Changing a minibinder against a Methanobacterium JAB domain protein

The target was a JAB domain-containing protein from Methanobacterium.

Target sequence: MSKIKFKSLNNEFCVEINDLIISNIQNICIDARTNETGGILIGNYLDKNNAIIIEITGPSKDSKQSACKFNSGINGLIKLLNNKWNLGQYYIGEWHSHPDSSPQPSKIDDMQMKKLSIDKALKCPEPILLIIGGNRDKGWELSVHVYTKDSKVPLVKEN

Starting binder: MEEIDLDGLDKENEQALAVILYIAEKDVDKAEELKDKGEMSDEEAEEIMKSLKKAKKEIRKMMQ

Predicted starting complex, target first:
């Protein structure tokens, strides 16, 4: 199990994620087929500039879920967030897919992440956005960005 | 239909409240999308949206 690092060009931000979590994201995308899917990123900061993604959630519902499964997804998330909070692990951002497409954030993605960065209750002024694009057959591509109220900072995979 | 049970939310965990509120809002949008695509009936989508809206209202009260 190895860790993958993404760094901003000015080395201001670093995000770490292990490859097992990336494999899990890929499996969720495969199960979603051509539908967009996503979830939240849970982790913590090793220091001011360095975050580690420890866990991701999948969608609260698949494409055929009933009303019951929407509510059970919320109930599951409540339990997860309480357990993680007690371990010092927090919401640090979100992930989603761009099926068969580029992993680059859309303008809608940018607006949403800026809105999250200024939400005082969320207490996440530098949220991470991880987008997975492509597919199993042609290959997967990731993008990672850190947003602030004033900026959108791309991170590049460190070799 | 399983009810959303907010008893597990700790009012002192303000971030969790905000996250759940955010996700419930996205779930309302998703339910409407599935309805528009014919993957969910109008009645089922309305039940989901009503349940989520009730939960959002209660969470906002907890955040005050």
């Amino acid at each position: 199990m190895s860790k993958i690092k993404f760094k901003s060009l000015n080395n201001e931000f670093c995000v770490e994620i292990n490859d097992l979590i990336i494999s899990n994201i890929q499996n969720i995308c495969i199960d979603a087929r051509t539908n967009e899917t996503g979830g939240i990123l849970i982790g913590n900061y090793l220091d001011k500039n360095n975050a580690i993604i420890i866990e991701i959630t999948g969608p609260s519902k698949d494409s055929k879920q009933s009303a019951c499964k929407f509510n059970s997804g919320i109930n599951g998330l409540i339990k997860l967030l309480n357990n993680k909070w007690n371990l010092g692990q927090y919401y640090i951002g979100e992930w989603h897919s761009h099926p068969d497409s580029s992993p680059q954030p859309s303008k809608i993605d940018d607006m949403q992440m800026k809105k999250l960065s200024i939400d005082k209750a969320l207490k996440c002024p530098e949220p991470i956005l991880l987008i997975i694009g492509g597919n199993r057959d042609k290959g997967w591509e990731l993008s990672v960005h850190v947003y602030t109220k004033d900026s959108k900072v791309p991170l590049v995979k460190e070799n | 239909m399983e009810e959303i049970d907010l008893d597990g939310l700790d009012k002192e965990n303000e971030q969790a409240l905000a996250v759940i509120l955010y996700i419930a809002e996205k779930d309302v949008d998703k339910a409407e999308e599935l309805k528009d695509k014919g993957e969910m009936s109008d009645e089922e989508a309305e039940e989901i949206m009503k349940s989520l809206k009730k939960a959002k209202k209660e969470i906002r009260k907890m955040m005050q």

All structures and binding effects described here were computed, and none was measured in a lab.

Step 1 tried E2F, L9R and E44Y. In the binder's opening loop, Glu2 hydrogen-bonded to target Asn71 and Asn75, and Leu9 packed against target Ile78. Glu44, in helix 2, bonded to the target backbone at Ala67. In summary, this was a large predicted setback. The binder shifted, with Phe2 settling on another target patch around Tyr45 and Lys48, Arg9 meeting target Trp85 and Tyr44 finding no lasting partner. Losing the loop's bonds to Asn75 probably contributed.

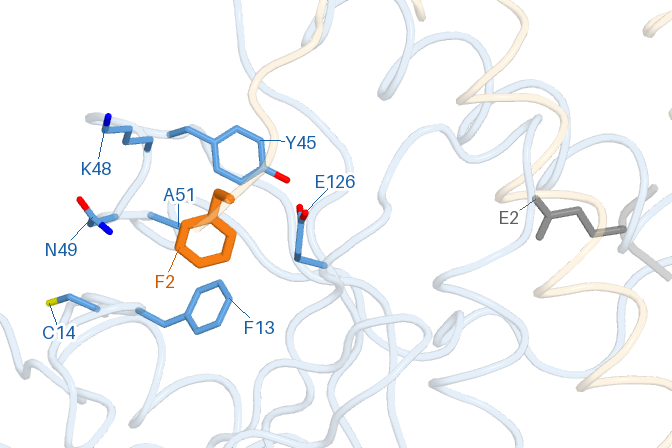
E2F near target Phe13, Tyr45 and Lys48, with the old binder overlaid on the new pose, the old side chain gray, the new one orange and target residues blue. In every panel, a dashed line is a polar contact in that particular model; only those that persist from model to model count as bonds in the text.

Step 2 tried E3P, D27F and I48A. Binder Glu3 bonded through its backbone to target Asn75, Asp27 in helix 1 lay against target Phe70, and Ile48 touched target Ala67 and Phe70. The verdict was an improved predicted binder, and all three changes were carried forward. Pro3 and Ala48 kept those contacts, while Phe27 reached both Phe70 and target Ile74. A ring plausibly suits this greasy patch better than a carboxylate, though no change was tested alone.

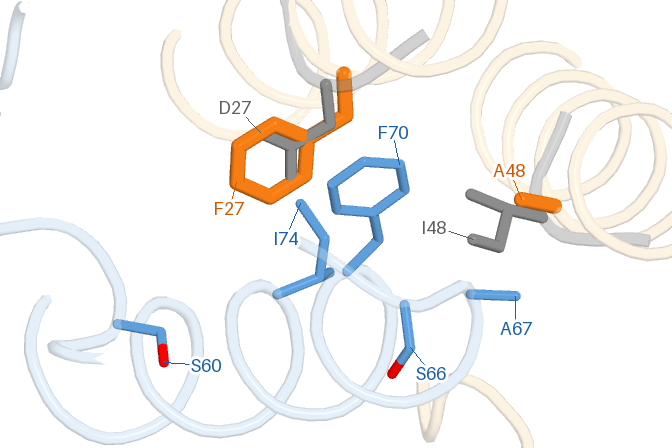
I48A and D27F beside target Ala67, Phe70 and Ile74.

Step 3 tried Q15P, A16P and Y22R, all in helix 1. Binder Gln15 hydrogen-bonded to the target backbone at Tyr91 and Leu122, Ala16 touched target Leu81, and Tyr22 bonded to target Glu94 and lay against Leu116. Versus the best design so far, the variant was predicted to bind much more weakly. Arg22 formed a salt bridge with Glu94, but the pose moved and both prolines ended up against target Trp85. Proline cannot replace glutamine's hydrogen bonds, and two in a row probably distorted the helix.

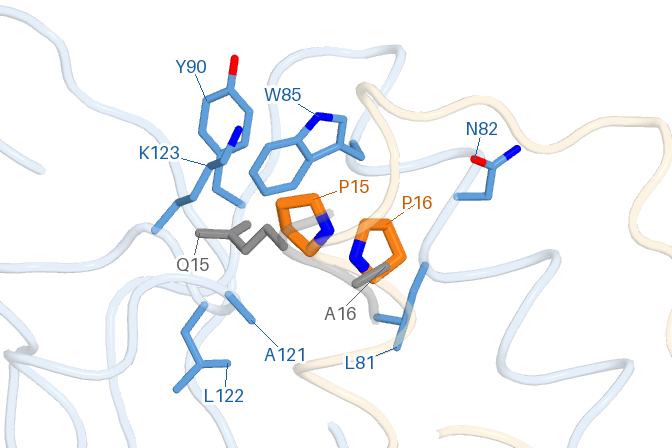
Q15P and A16P near target Leu81, Trp85 and Lys123.

Step 4 tried I4F, F27L and L52R. Binder Ile4 packed against target Asn71 and Ile74, Phe27 against Phe70 and Ile74, and Leu52 against Phe70. The predicted outcome for target engagement was a large loss. In a displaced pose, Phe4 and Arg52 had no lasting contacts, and Leu27 kept Phe70 but traded Ile74 for target Lys61, Ser66 and Ala67. Disturbing three neighboring hydrophobic contacts may have unseated the binder.

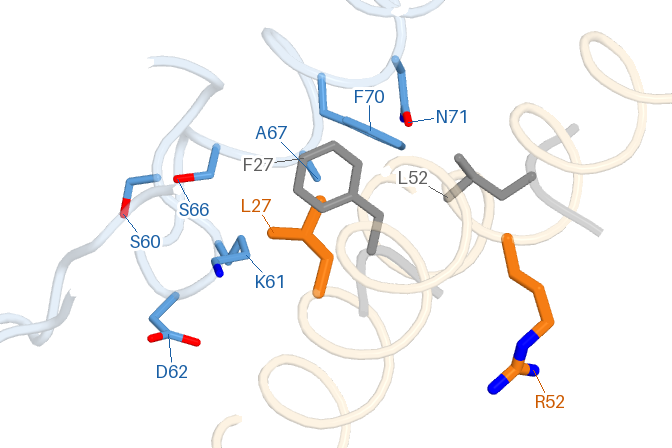
F27L and L52R near target Lys61, Ser66, Ala67 and Phe70.

Step 5 tried M1N, N13M and A16R. Binder Met1 rested on target Ala67, Cys68 and Asn71, Asn13 on Trp85, and Ala16 on Leu81. Overall, the prediction was a major setback. No reliable binding arrangement emerged, so contacts could not explain it. One guess is that a long, charged arginine fitted poorly where alanine had faced a leucine.

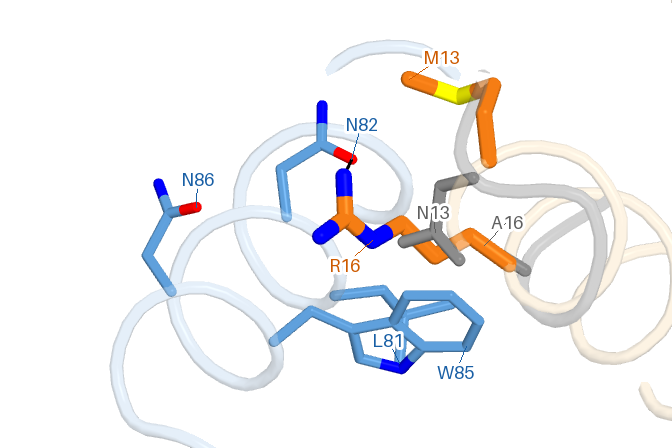
A16R and N13M with target Leu81, Asn82 and Trp85.

Step 6 tried L6I, L9I and A48V. Binder Leu6 grazed target Ile78, Leu9 packed against it, and Ala48 sat against target Ala67 and Phe70. The verdict was an impaired predicted binder. All three replacements kept their partners, although binder Ala31 lost Phe70. Valine may have crowded that ring, but the contacts offer little explanation.

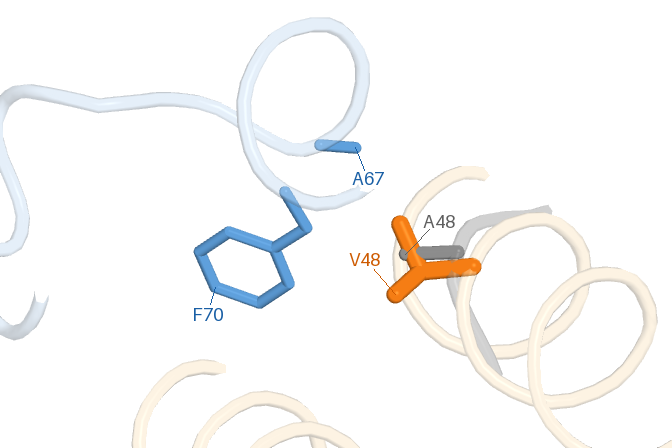
A48V beside target Ala67 and Phe70.

Step 7 tried G8Q, I23V and S51H. Binder Gly8 made a backbone hydrogen bond to target Asn82, Ile23 touched target Ile74 and Leu77, and Ser51 bonded to target Asn71. This variant and the best design so far were predicted to bind about equally, and the changes were not kept. Gln8 retained the backbone bond, Val23 held only Leu77, and His51 merely brushed Asn71. Binder Lys26 also lost its salt bridge to target Glu94, so these lost contacts seemed dispensable here.

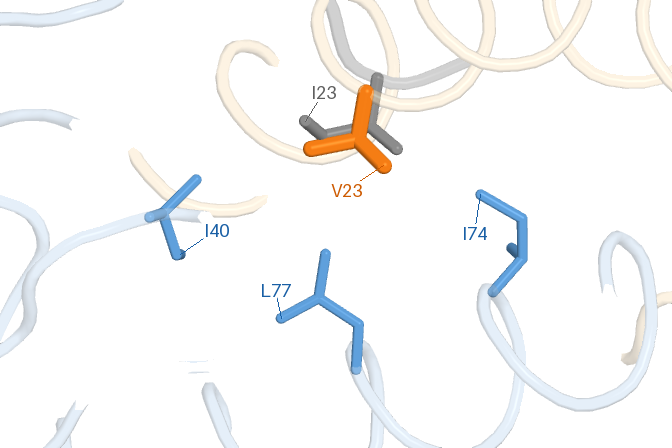
I23V near target Ile40, Ile74 and Leu77.

Step 8 tried Y22R, A24L and K30E along helix 1. Binder Tyr22 met target Glu94 and Leu116, Ala24 scarcely reached target Ile74, and Lys30 lay against target Phe70. The outcome was a predicted improvement in engagement, and this became the best design so far. Arg22 formed a salt bridge with Glu94, Leu24 packed against Ile74, and Glu30 paired with target Lys69 while still touching Phe70. Matching charges on either side of a better-filled hydrophobic patch probably helped, though the credit cannot be divided. Y22R had also appeared in step 3, which pointed to the prolines as the trouble there.

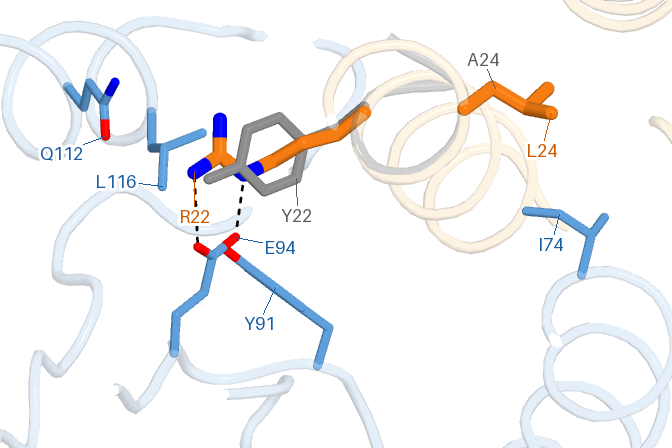
Y22R and A24L with target Ile74, Glu94 and Leu116.

Step 9 tried L9I, N13P and S51E. Binder Leu9 packed against target Ile78, Asn13 touched Trp85, and Ser51 only skimmed Asn71. In short, it was a large predicted setback. Glu51 gained a hydrogen bond to Asn71, but the binder moved, and neither Ile9 nor Pro13 held a steady contact. Ile9 had kept its partner in step 6, so the other changes may have driven the shift.

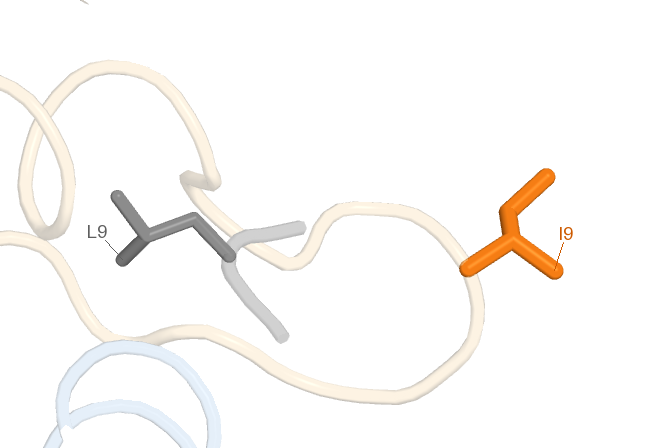
L9I, with the old binder overlaid on the new pose and no target residue near enough to draw.

Step 10 tried M1N, E12L and Q15P. Binder Met1 covered target Ala67, Cys68 and Asn71, Glu12 had no regular partner, and Gln15 bonded to the target backbone at Tyr91 and Leu122. The verdict was a severely impaired predicted binder. Leu12 gained target Ile78, Leu81 and Asn82, but Asn1 lost its hold, Pro15 moved to target Trp85 and Lys123, and binder residues 2 and 3 lost their hydrogen bonds. The added packing apparently could not offset those losses.

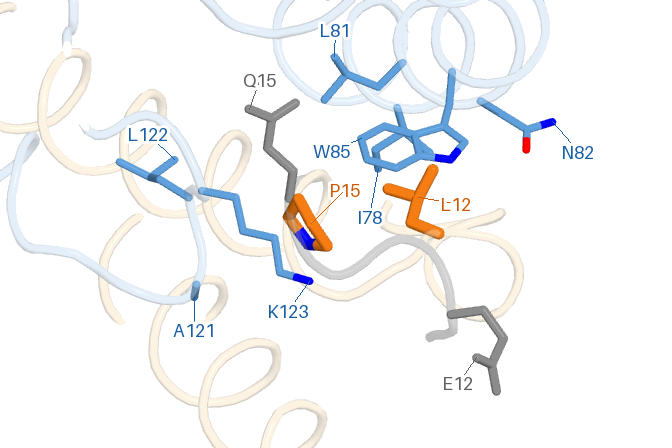
Q15P and E12L near target Ile78, Leu81, Trp85 and Lys123.

Step 11 tried I4V, V19P and L24Q. Binder Ile4 touched target Asn71, Val19 sat against Leu81 and Tyr91, and Leu24 met Ile74. Against the best design so far, predicted binding was far weaker. No trustworthy pose was found, leaving no new contacts to interpret. A proline within the main contact helix was a plausible culprit, as it removes a backbone hydrogen bond.

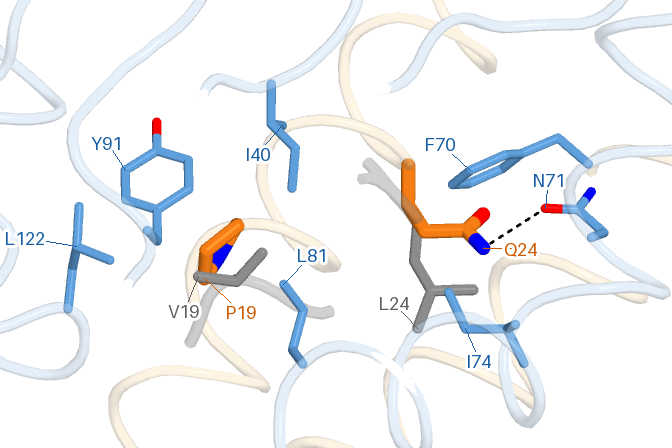
V19P and L24Q with target Ile74, Leu81 and Tyr91.

Step 12 tried E2K, A31D and L34F. Binder Glu2 bonded to target Asn71 and Asn75, Ala31 packed against target Phe70, and Leu34 lightly touched that ring. The outcome was a large loss of predicted engagement. Lys2 only brushed the asparagines, Asp31 had no stable contact, and Phe34 met target Gln65 and Ser66. The salt bridge from binder Glu30 to target Lys69 also disappeared. Placing a carboxylate against Phe70 may have been costly, as may the lost loop bonds.

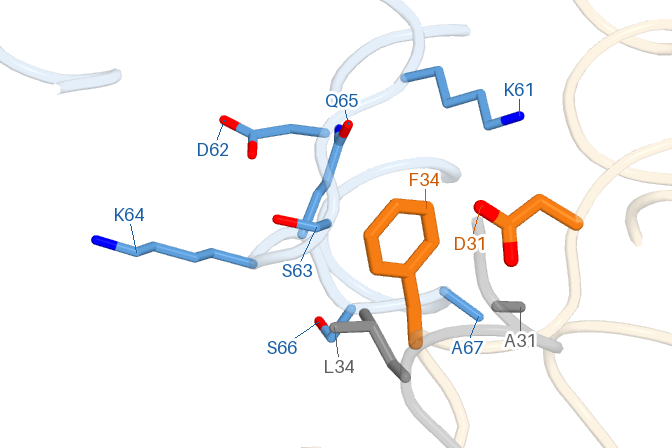
L34F and A31D near target Gln65 and Ser66, with the old binder overlaid on the new pose.

Step 13 tried F27Y, E30G and E44S. Binder Phe27 covered target Phe70 and Ile74, Glu30 met Lys69 and Phe70, and Glu44 skimmed target residues 65 to 67. The prediction amounted to a setback. Tyr27 kept both partners and Ser44 remained marginal, while Gly30 lost the salt bridge and most contact with Phe70. That made E30G the likeliest cause, especially as glycine tends to destabilize helices.

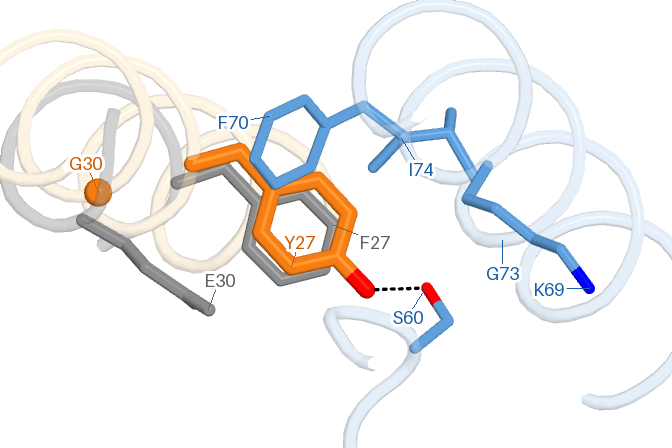
F27Y and E30G beside target Lys69, Phe70 and Ile74.

Step 14 tried Q15M, V19I and K26H. Binder Gln15 bonded to the target backbone at Tyr91 and Leu122, Val19 touched target Leu81 and Tyr91, and Lys26 paired with target Glu94. The verdict was a much poorer predicted binder. The pose shifted, with Ile19 keeping its partners and His26 bonding to target Gly39 and Glu94. Met15 moved to target Trp85 and Lys123, as proline had, suggesting again that glutamine's hydrogen bonds helped position the helix.

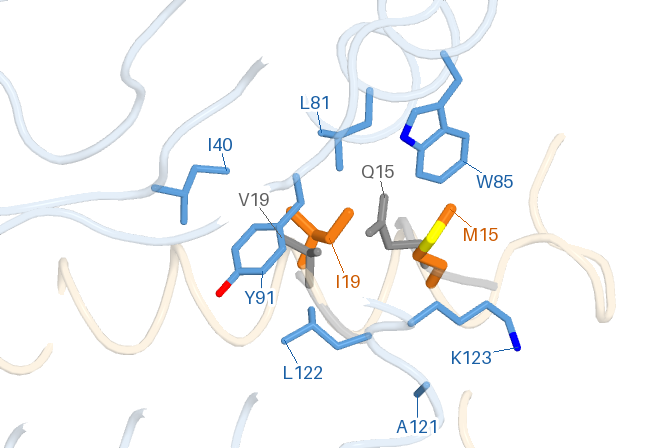
Q15M and V19I near target Leu81, Trp85, Tyr91 and Lys123.

Step 15 tried G8N, Q15F and A48R. Binder Gly8 bonded to target Asn82, Gln15 to the backbone of target Tyr91 and Leu122, and Ala48 rested on target Ala67 and Phe70. So, versus the best design so far, much weaker binding was predicted. In a shifted pose, Asn8 lost the bond, Arg48 reached the target backbone at Ser63 and Gln65, and binder Glu14 lost its salt bridge to target Lys123. Phe15 packed against target Trp85, Tyr90 and Tyr91, but aromatic contact seemed a poor substitute for glutamine's hydrogen bonds.

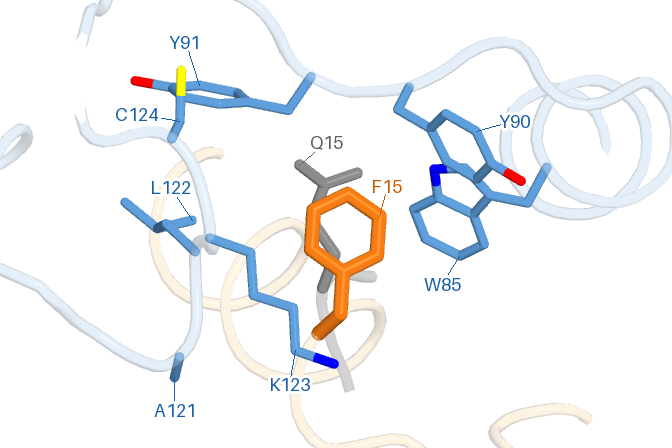
Q15F among target Trp85, Tyr90, Tyr91 and Leu122.

Step 16 tried E2K, I4L and V19D. Binder Glu2 bonded to target Asn71 and Asn75, Ile4 touched Asn71, and Val19 packed against Leu81 and Tyr91. The predicted effect on engagement was a heavy loss. Lys2 kept only the backbone bond to Asn71, and Leu4 added target Ile74. Asp19 left Leu81 and hydrogen-bonded to target Trp85 and the Tyr91 backbone. Those bonds probably did not repay the cost of putting a charge into a hydrophobic site.

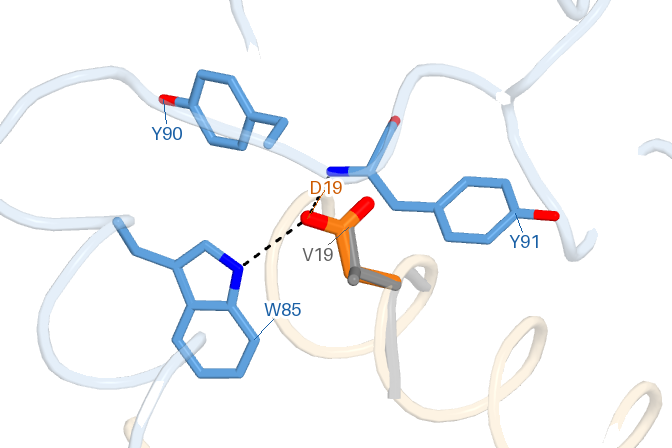
V19D near target Trp85, Tyr90 and Tyr91, with the old binder overlaid on the new pose.

Step 17 tried V19A, F27L and L34F. Binder Val19 met target Leu81 and Tyr91, Phe27 covered Phe70 and Ile74, and Leu34 grazed Phe70. In summary, this was a major predicted setback. Leu27 kept both partners and Phe34 touched target Asn35 and Lys64, but Ala19 and binder Ala16 both lost Leu81. Alanine may have underfilled the site at 19. Since the larger isoleucine had also appeared in a weaker variant, valine might be a close fit.

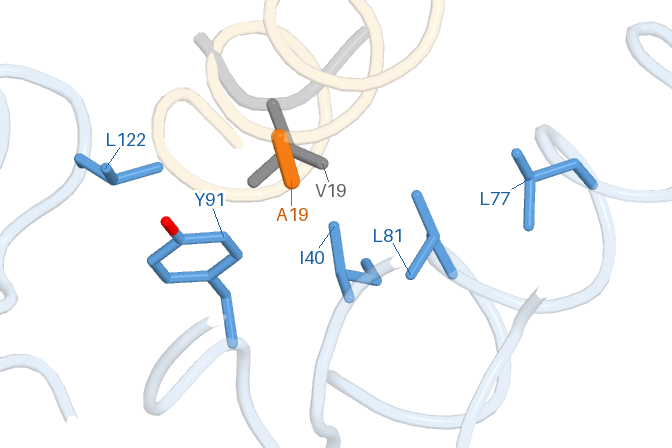
V19A near target Leu81, Tyr91 and Leu122.

Step 18 tried A16G, I23T and F27N. Binder Ala16 touched target Leu81, Ile23 met Ile74 and Leu77, and Phe27 covered Phe70 and Ile74. The verdict was a roughly equivalent predicted binder, so the changes were not adopted. Gly16 hardly reached Leu81, Thr23 kept both partners and Asn27 kept only Phe70. Binder Ile4 gained Ile74 and Asp10 gained a backbone bond to target Asn82, perhaps compensating. A ring at 27 was apparently not essential, so step 2 may have gained more from removing a charge or from its other changes.

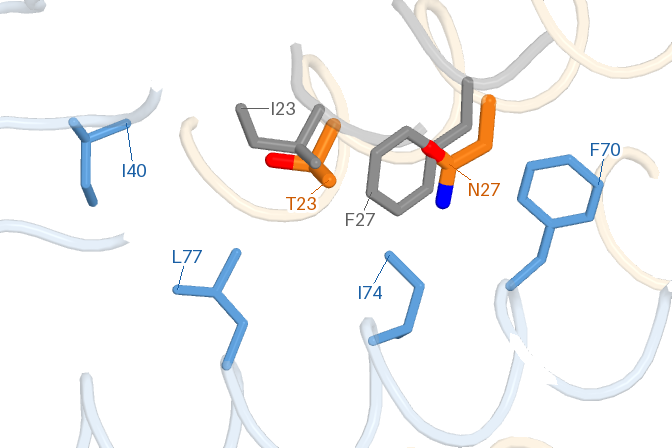
I23T and F27N beside target Phe70, Ile74 and Leu77.

Step 19 tried P3E, G8E and F27Y. Binder Pro3 and Gly8 made backbone bonds to target Asn75 and Asn82, respectively, and Phe27 packed against target Phe70 and Ile74. Predicted binding was about level with the best design so far, which stayed in place. Glu3 kept its bond, which needs no particular side chain, Glu8 only brushed Asn82, and Tyr27 retained both partners. This suggested that F27Y had not caused the setback in step 13.

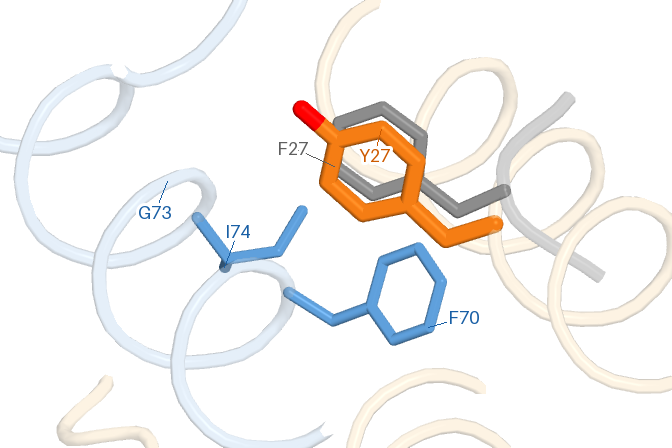
F27Y beside target Phe70, Gly73 and Ile74.

The best design overall came from step 8 and carried E3P, Y22R, A24L, D27F, K30E and I48A. It was predicted to bind far better than the starting binder, with a confidently modelled interface.

Final binder: MEPIDLDGLDKENEQALAVILRILEKFVDEAEELKDKGEMSDEEAEEAMKSLKKAKKEIRKMMQ

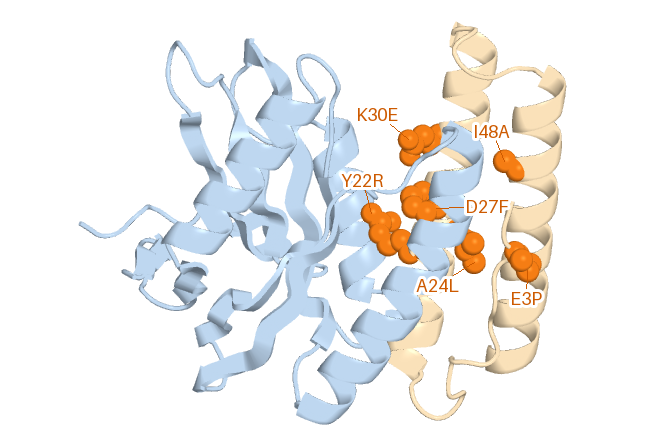
The whole final complex, with the target pale blue, the binder pale orange and the side chains that differ from the start as orange spheres.

Because changes always came in threes, preferences at single positions remain inferences. The predictions favored binder helix 1 lying along the hydrophobic stripe of target Phe70, Ile74, Leu77, Leu81 and Tyr91, covering it with a small residue at 16, Val19, Ile20, Leu24 and Ala31, with Ala48 and Leu52 joining from helix 2. At the edges, they favored opposite charges, with binder Arg22 facing target Glu94, Glu30 facing Lys69 and Glu14 facing Lys123. They also favored binder Gln15 for its bonds to the target backbone, since every variant replacing it fared far worse. The same held for Met1, Glu2 and Ile4, in the binder loop that runs along target Asn71 and Asn75.

There was more freedom at binder position 3 (proline or glutamate), 8 (glycine, glutamine or glutamate), 23 (isoleucine, valine or threonine) and 27 (phenylalanine, tyrosine or asparagine), although both variants with Leu27 did badly. The predictions argued against prolines in or just before helix 1, charges at binder positions 16, 19, 31 or 52, anything larger than alanine at 48, and trading the hydrogen bonds of Gln15 for extra hydrophobic contact.